The target is the eukaryotic 14-3-3-like protein 16r, a member of a family known for binding phosphorylated partner proteins.

Target sequence: MRICKDIANTELAPTHPIRLGLALNFSVFHYEILNSPDRACNLAKQAFDEAIAELDTLGEESYKDSTLIMQLLRDNLTLWTSDMQDDNSEEIKEAAPKPDNE

The site consists of two helical stretches and the short loop between them, and it offers hydrophobic side chains, acidic groups and exposed backbone. The binder is a 125-residue nanobody.

Starting sequence: QVQLVESGGGVVQPGRSLRLSCAASGSISSMAAIGWYRQAPGKQRELVASIKPELDYPNYADSVKGRFTISRDNSKNTMYLQMNSLKPEDTAVYYCYAKGPPSGSSPGAYREEYWGQGTQVTVSS

Modelled complex:
């Protein structure tokens, strides 16, 4: 039961590297194995958003580890939502915003 | 320690665009956050746009979403604010801002803050 202090997401802060790493792996499992991209994105987004809310309270040592995993969550979300690009007002609309070049 | 210098402000007509630049004397890619604040006469300084560079995570005030874009060029150690479709209510002094990574142990960790001197943007016919 308590074997998994590591499964105790209820005992680890949202910014904890172990909690973030488990969320990352679980979201990838949904995307790659269960073919559930909506669920994968929701899991990754939830973990990222919860971590963002507490990121400003992290100390020096944890900050680097936590932001590294958060970047991986962010990268996956970017990739996966581009694969699900239909969310741009749906279907027939095809305009992507064009940022100015620098 | 880190100095931030804004440029690119000026007087423009409504509906036009401006691009602000902020040159930094220290690395902006190592900051926990970088961005832009503004202060209109008689008002408090408010966040306009920020980004957490390591996460590539931008955040915009609702009043500027879709019109303003924050960006950076790490090779020039410079960040930018592209301001499109400017309105008279965008008139303010715009300040470049950076916050360093945490130093010390949580929860007492501190993050050094750096401010530029400000550049005036006036949107008026």
């Amino acid at each position: 039961m308590r074997i998994c202090k590591d499964i105790a997401n209820t005992e680890l802060a949202p910014t904890h590297p172990i909690r973030l790493g488990l969320a990352l792996n679980f979201s990838v499992f949904h995307y790659e194995i269960l073919n559930s991209p909506d669920r994968a994105c929701n899991l990754a987004k939830q973990a990222f958003d919860e971590a963002i809310a507490e990121l400003d309270t992290l100390g020096e040592e944890s900050y680097k580890d936590s932001t590294l995993i958060m970047q991986l969550l962010r990268d996956n979300l970017t990739l996966w939502t581009s694969d699900m690009q239909d969310d741009n007002s749906e279907e027939i609309k095809e305009a992507a915003p064009k940022p100015d070049n620098e | 320690q880190v100095q931030l210098v804004e440029s690119g402000g000026g007087v423009v007509q409504p509906g036009r665009s401006l691009r602000l630049s902020c040159a930094a004397s220290g690395s902006i890619s190592s900051m926990a956050a970088i961005g832009w604040y503004r202060q209109a006469p008689g008002k408090q300084r408010e966040l306009v746009a920020s980004i957490k560079p390591e996460l590539d995570y931008p955040n915009y005030a609702d009043s500027v979403k879709g019109r303003f874009t924050i960006s950076r060029d790490n090779s020039k150690n410079t960040m930018y604010l592209q301001m499109n479709s400017l309105k008279p209510e965008d008139t303010a002094v715009y300040y470049c801002y950076a916050k360093g990574p945490p130093s010390g142990s949580s929860p007492g960790a501190y993050r050094e803050e750096y401010w530029g001197q400000g550049t005036q943007v006036t949107v008026s016919s």

Numbering runs sequentially along each chain rather than by an antibody scheme. The nanobody's CDR2 lies against the helices, including target F48, I52 and M70, while CDR3 covers the region from target L55 to Y63. Each design makes substitutions in the parent, the best nanobody so far, and is compared with it. All structures and effects described here are computed, and none has been checked by experiment.

## Design 1: Y57I+S106V+R111S

Y57I+S106V+R111S is predicted to be severely damaging. In the parent, binder Y57 rests against target F48 and I52, while binder S106 and R111 hydrogen bond to the target backbone between L55 and L58. The variant has no reliable binding pose. It gives up an aromatic ring, a hydroxyl and a long hydrogen-bond donor together, so no single loss can be blamed.

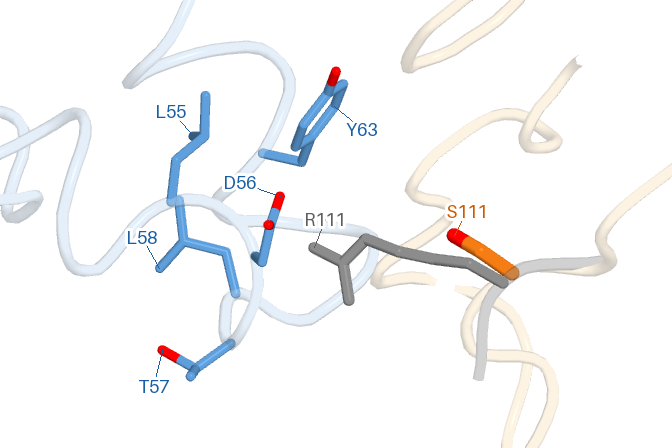
R111S overlaid on the parent's pose near target L55, D56, T57 and L58, with the old side chain gray, the new one orange and target residues blue. Throughout, dashed lines are the polar contacts of just the one model drawn; the description keeps to bonds found in a majority of the models.

## Design 2: K99W

K99W is expected to reduce affinity sharply. Binder K99, in CDR3, only grazes target D56, yet with tryptophan there the model cannot place the nanobody with confidence. A bulky, neutral ring probably suits this acidic neighborhood less well than a flexible, positive chain.

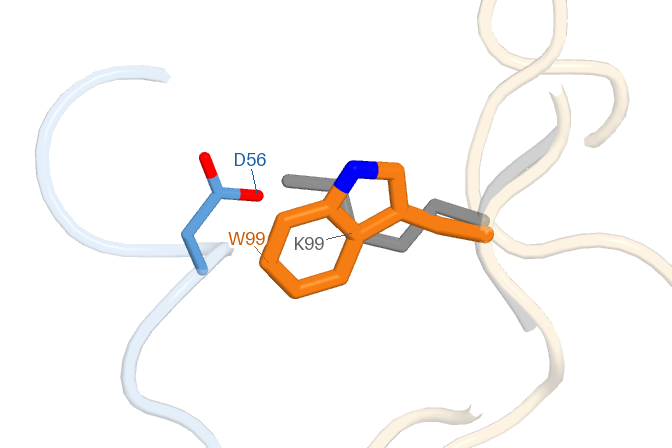
K99W overlaid on the parent's pose beside target D56.

## Design 3: L55Q+P101F+P107N

With L55Q+P101F+P107N, the modelled interaction gets much weaker, and no dependable pose emerges. Binder L55 normally nestles among target F48, T67, M70 and Q71, a largely nonpolar patch that may not welcome glutamine. Binder P101 lies against target Y63, and binder P107 has no lasting contact. Removing both prolines could also loosen CDR3.

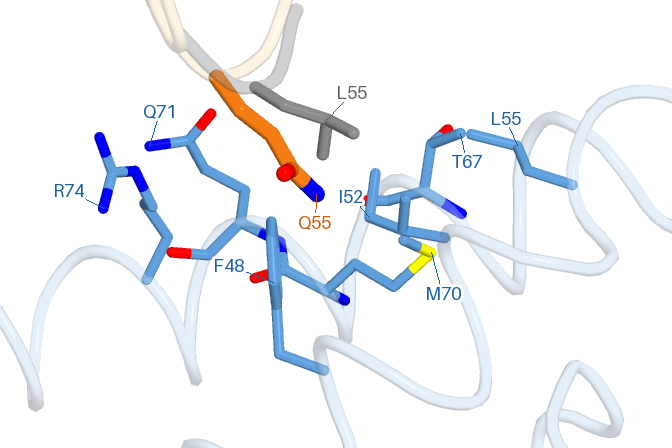
L55Q overlaid on the parent's pose among target F48, T67, M70 and Q71.

## Design 4: D56E+Y57D+R111S

D56E+Y57D+R111S is computed to be highly unfavorable, leaving the binding mode uncertain. Binder D56 forms a backbone hydrogen bond with target R74, which glutamate could in principle keep. More plausible problems are a negative charge replacing the ring beside target F48 and I52, and a serine too short to reach the backbone as binder R111 does.

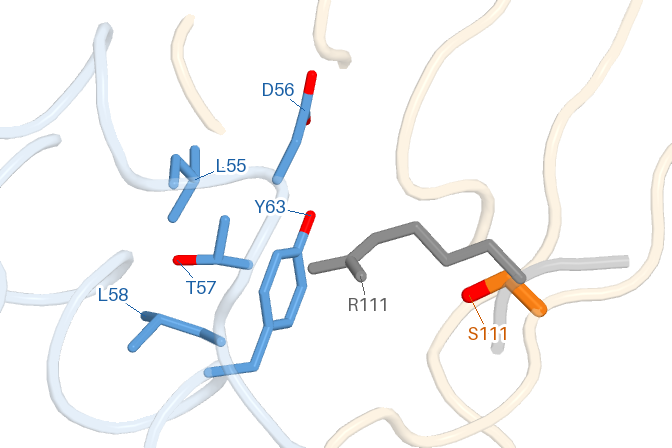
R111S overlaid on the parent's pose near target L55, D56, T57 and L58.

## Design 5: K52R

K52R is predicted to be advantageous. In CDR2, the lysine touches target I52 and L55 and forms a salt bridge with target D56. Arginine keeps the bridge and the contact with target L55 but leaves target I52, and binder P101 loses its contact with target Y63. Those losses do not explain the gain, although arginine's flat guanidinium group may pair better with the carboxylate. This design becomes the parent.

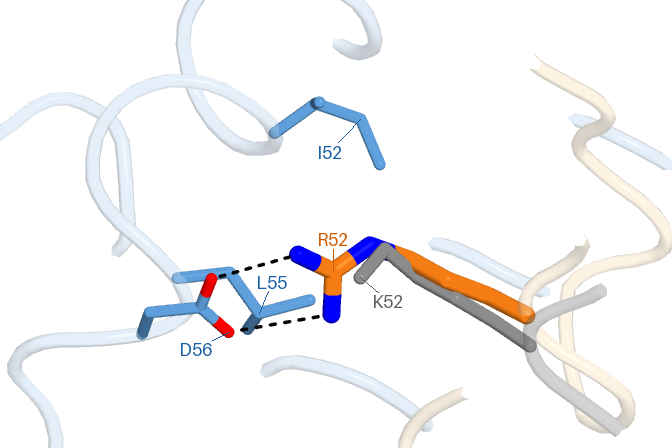
K52R beside target I52, L55 and D56.

## Design 6: E54D+D56E+S106T

E54D+D56E+S106T is expected to be a far weaker binder, and its position on the target is unresolved. In the parent, binder E54 and D56 make backbone hydrogen bonds with target Q71 and R74, respectively, and binder S106 contacts target T57 and L58. All three substitutions are conservative, so the contacts offer no clear explanation.

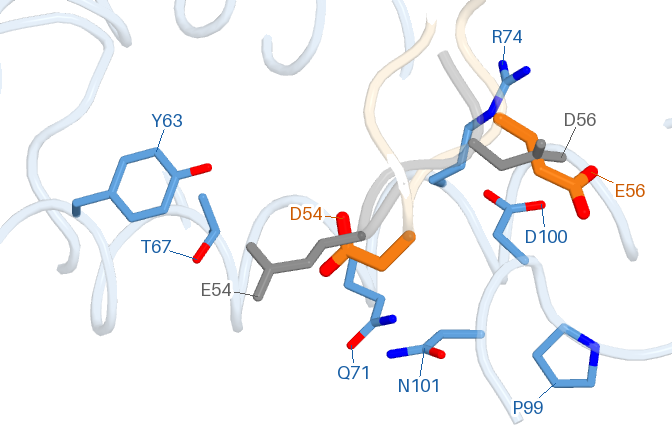
E54D and D56E overlaid on the parent's pose near target Y63, T67, Q71 and R74.

## Design 7: P102Q

P102Q alone makes the modelled interaction much weaker. Binder P102, in CDR3, fits against target L58, G59, E60 and Y63, whereas glutamine yields no convincing complex. Proline's compact ring probably both matches this turn in the target and holds CDR3 in shape.

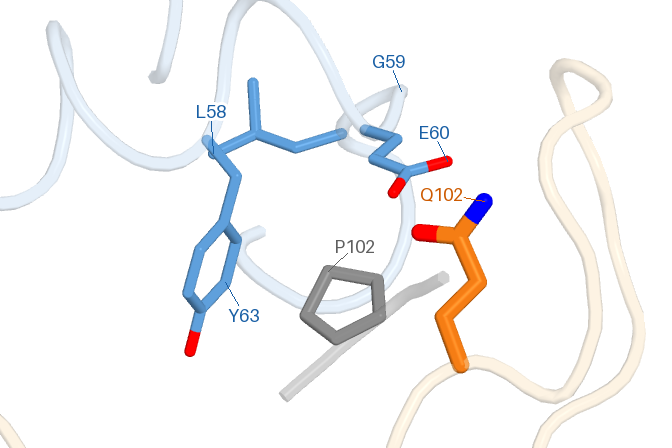
P102Q with target L58, G59, E60 and Y63.

## Design 8: R52W

R52W is computed to be strongly unfavorable, with no trustworthy pose. Tryptophan has nonpolar surface to offer target L55, but cannot replace the arginine's salt bridge with target D56. Since both lysine and arginine support a modelled complex, this position appears to need a slender, positive side chain.

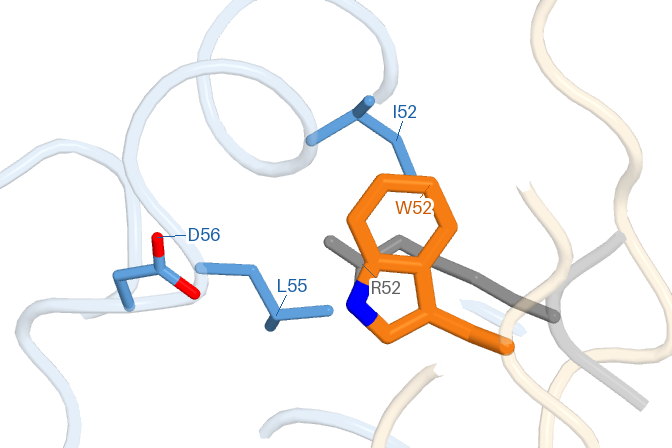
R52W beside target I52, L55 and D56.

## Design 9: A33I+S103I+S106T

A33I+S103I+S106T is expected to enhance affinity. Binder I33, in CDR1, now brushes target D56, which alanine did not steadily reach. Binder I103 touches target E60 as lightly as serine did. Binder T106 stays against target L58 but drops the hydrogen bond to the backbone of target T57.

Elsewhere, binder P101 regains target Y63, binder R52 and R111 lose their contacts with target L55, and a salt bridge that binder K99 makes to target D56 in the parent disappears. The contacts give no clear reason for the gain, though the three branched side chains might steady the loops. All three are carried forward in the new parent.

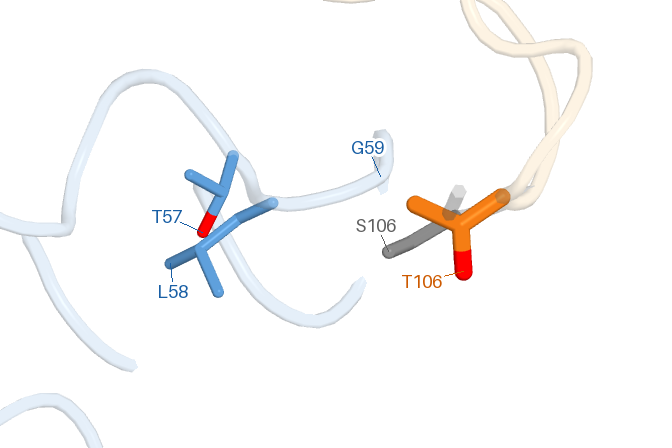
S106T near target T57, L58 and G59.

## Design 10: L55Y+Y57F+A109K

L55Y+Y57F+A109K is predicted to be very damaging, and the model settles on no clear pose. Tyrosine may be too large for the space binder L55 fills by target F48 and M70. Phenylalanine keeps the ring that faces target F48 and I52, while lysine adds length and charge where binder A109 skims target L58 and G59. Their effects cannot be separated.

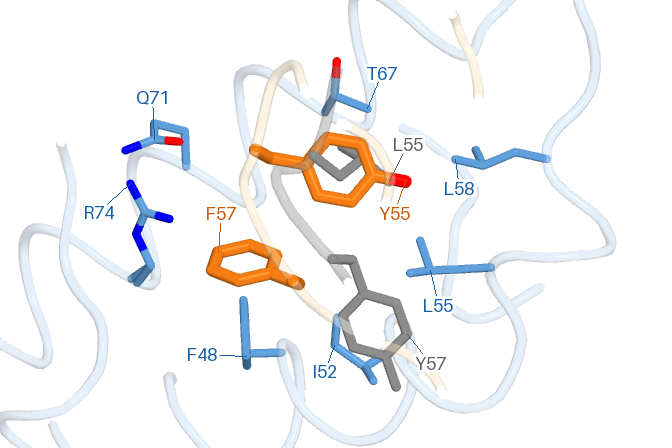
L55Y and Y57F near target F48, I52, T67, Q71 and R74.

## Design 11: R52T+E54W+Y57W

R52T+E54W+Y57W is expected to reduce affinity greatly. Threonine cannot form the salt bridge to target D56. One tryptophan replaces binder E54, which in this parent hydrogen bonds to target Y63 as well as Q71, and the other enlarges the ring next to target F48 and I52. Lost polar contacts and crowding could each explain why no reliable complex is found.

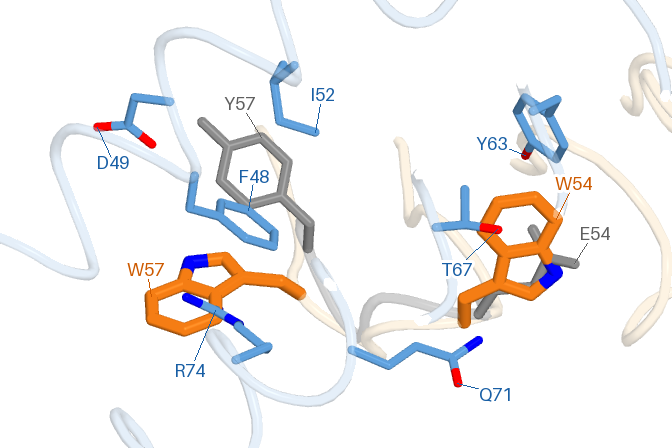
Y57W and E54W overlaid on the parent's pose near target F48, I52, Y63 and Q71.

## Design 12: R52I+E54K+G104A

The modelled interaction gets far weaker with R52I+E54K+G104A, and the pose becomes uncertain. The positive charge paired with target D56 is removed, and the charge facing target Y63 is reversed. Binder G104 uses its backbone to hydrogen bond with target E60, an approach that even alanine's methyl group might disturb.

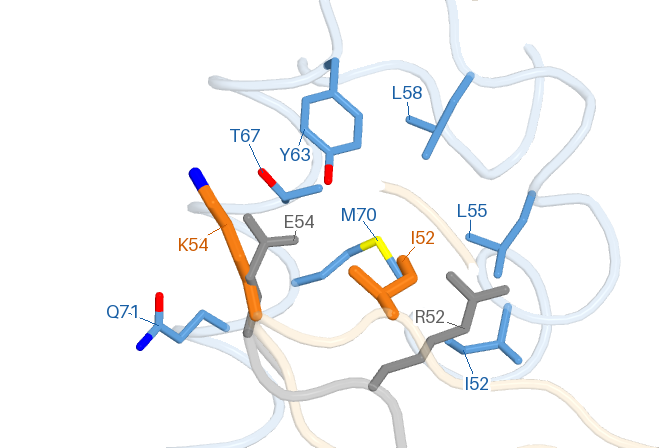
R52I and E54K near target I52, L55, Y63 and Q71.

## Design 13: K99R

K99R is predicted to be tolerated, with essentially no change in affinity. The parent's lysine has no stable target contact, whereas arginine forms a salt bridge with target D56. Binder R52 also returns to target L55, and binder E54 leans against target Y63. These additions bring no net gain, perhaps because burying charged groups costs their interactions with water. The parent keeps its lysine.

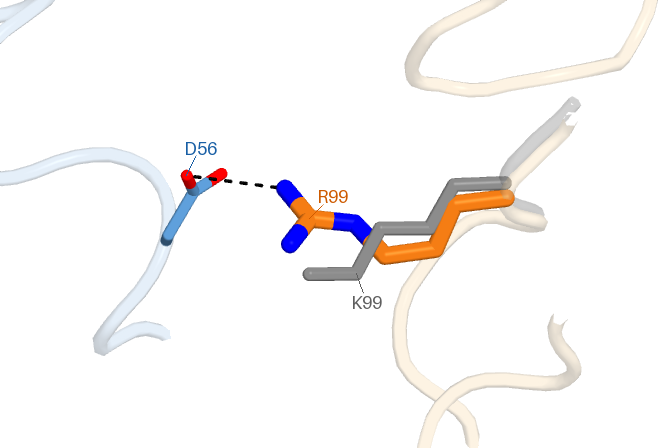
K99R beside target D56.

## Design 14: R111Y

R111Y is computed to be unfavorable, though the complex still has a defined pose. Like arginine, tyrosine lies against target D56 and hydrogen bonds to its backbone, but the bond to the backbone of target L58 is lost. New salt bridges, from binder E54 to target K64 and binder K99 to target D56, do not compensate, nor does renewed contact between binder R52 and target L55. Arginine's several donors probably serve this run of carbonyls better than one hydroxyl.

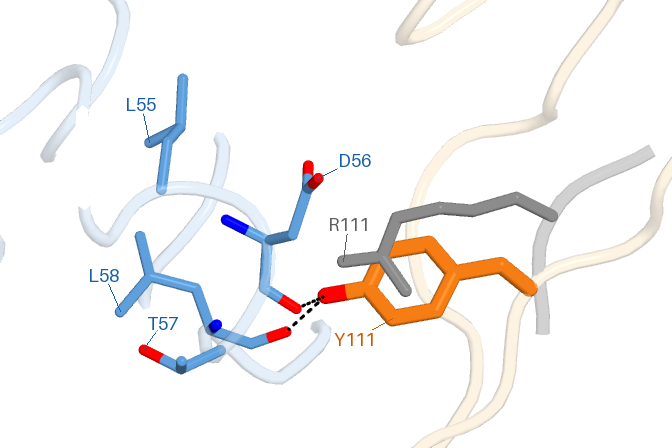
R111Y with target L55, D56, T57 and L58.

## Design 15: L55F+D56H+Y57H

L55F+D56H+Y57H is expected to be a much weaker binder, with no credible placement on the target. These consecutive CDR2 residues cover target F48, I52 and M70 and make backbone hydrogen bonds with target R74. Phenylalanine may overfill the leucine's space, and the histidines remove a charge near target R74 and shrink the ring at target I52.

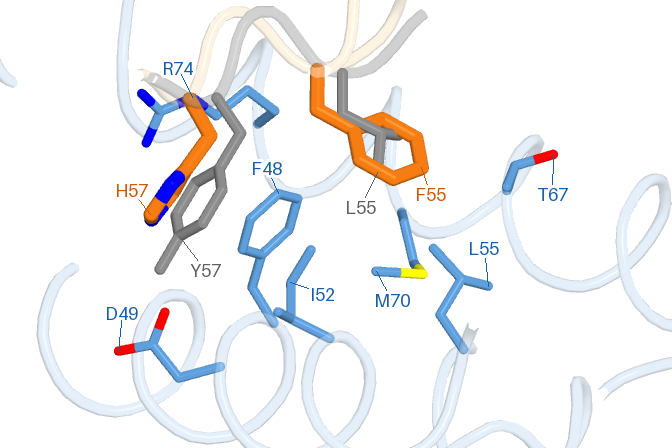
L55F and Y57H overlaid on the parent's pose near target F48, I52, T67 and M70.

## Design 16: D56E+P102F+G104T

D56E+P102F+G104T is predicted to be heavily damaging, and no well-defined complex results. Binder D56 is lengthened near target R74, while binder P102 and G104 gain bulk where CDR3 hugs target E60. Replacing that proline was enough to lose the pose in design 7, making it a likely contributor here.

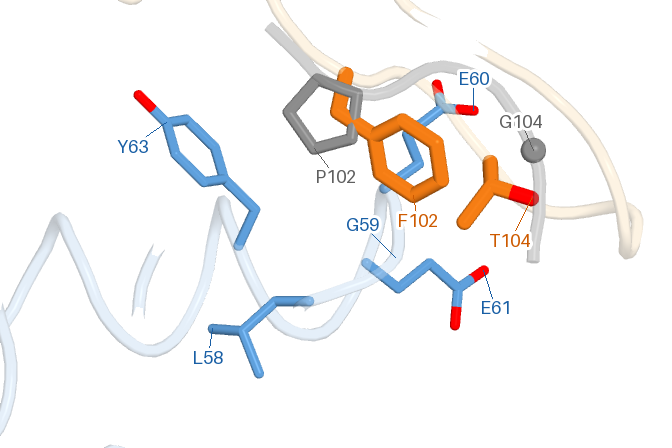
P102F and G104T overlaid on the parent's pose near target L58, G59, E60 and Y63.

## Design 17: I33L+P58I+K99R

With I33L+P58I+K99R, the modelled interaction gets stronger. Binder I33 and P58 lightly touch target D56 and R74, respectively, but neither replacement makes a steady contact. Binder R99 forms a salt bridge with target D56, and binder R52 and E54 settle against target L55 and Y63, just as in design 13. Since K99R alone is neutral, the gain seems to require one or both of the other substitutions, possibly through loop shape. All three are kept.

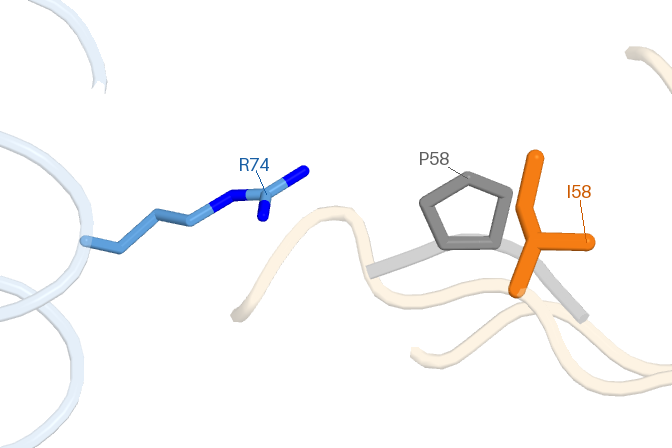
P58I near target R74.

## What this target wants from a binder

Design 17 is the best overall, combining A33L+K52R+P58I+K99R+S103I+S106T. Its interface is modelled with confidence, and it is expected to be a far stronger binder than the starting nanobody.

Final sequence: QVQLVESGGGVVQPGRSLRLSCAASGSISSMALIGWYRQAPGKQRELVASIRPELDYINYADSVKGRFTISRDNSKNTMYLQMNSLKPEDTAVYYCYARGPPIGSTPGAYREEYWGQGTQVTVSS

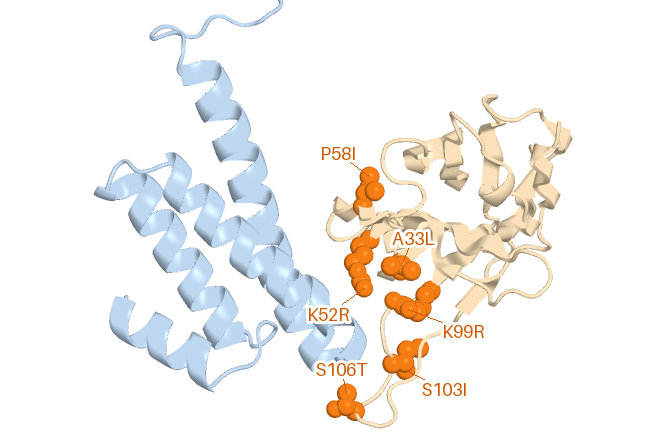
The final complex, with the target pale blue, the binder pale orange and side chains that differ from the start shown as orange spheres.

The predictions favor positive, hydrogen-bonding side chains around target D56. Binder R52 and R99 form salt bridges with it, and binder R111 bonds to the backbone of target D56 and L58. Arginine is preferred over lysine at binder position 52, while either serves at 99. An aromatic substitution at any of these three positions is computed to be unfavorable.

On the helices, the models favor binder L55 against target F48, T67, M70 and Q71, binder Y57 against target F48 and I52, and binder E54 beside target Y63 and Q71. Every design altering these residues or binder D56 is predicted to be much weaker, although none of them is changed alone.

Around target E60 and Y63, the predictions favor compact residues: binder P101, G104 and, on the clearest evidence, P102. Avoid adding bulk there or removing the positive charges near target D56. The predicted gains come from refining an existing charge pair and from sets of substitutions that include uncharged, branched side chains at the edge of the interface.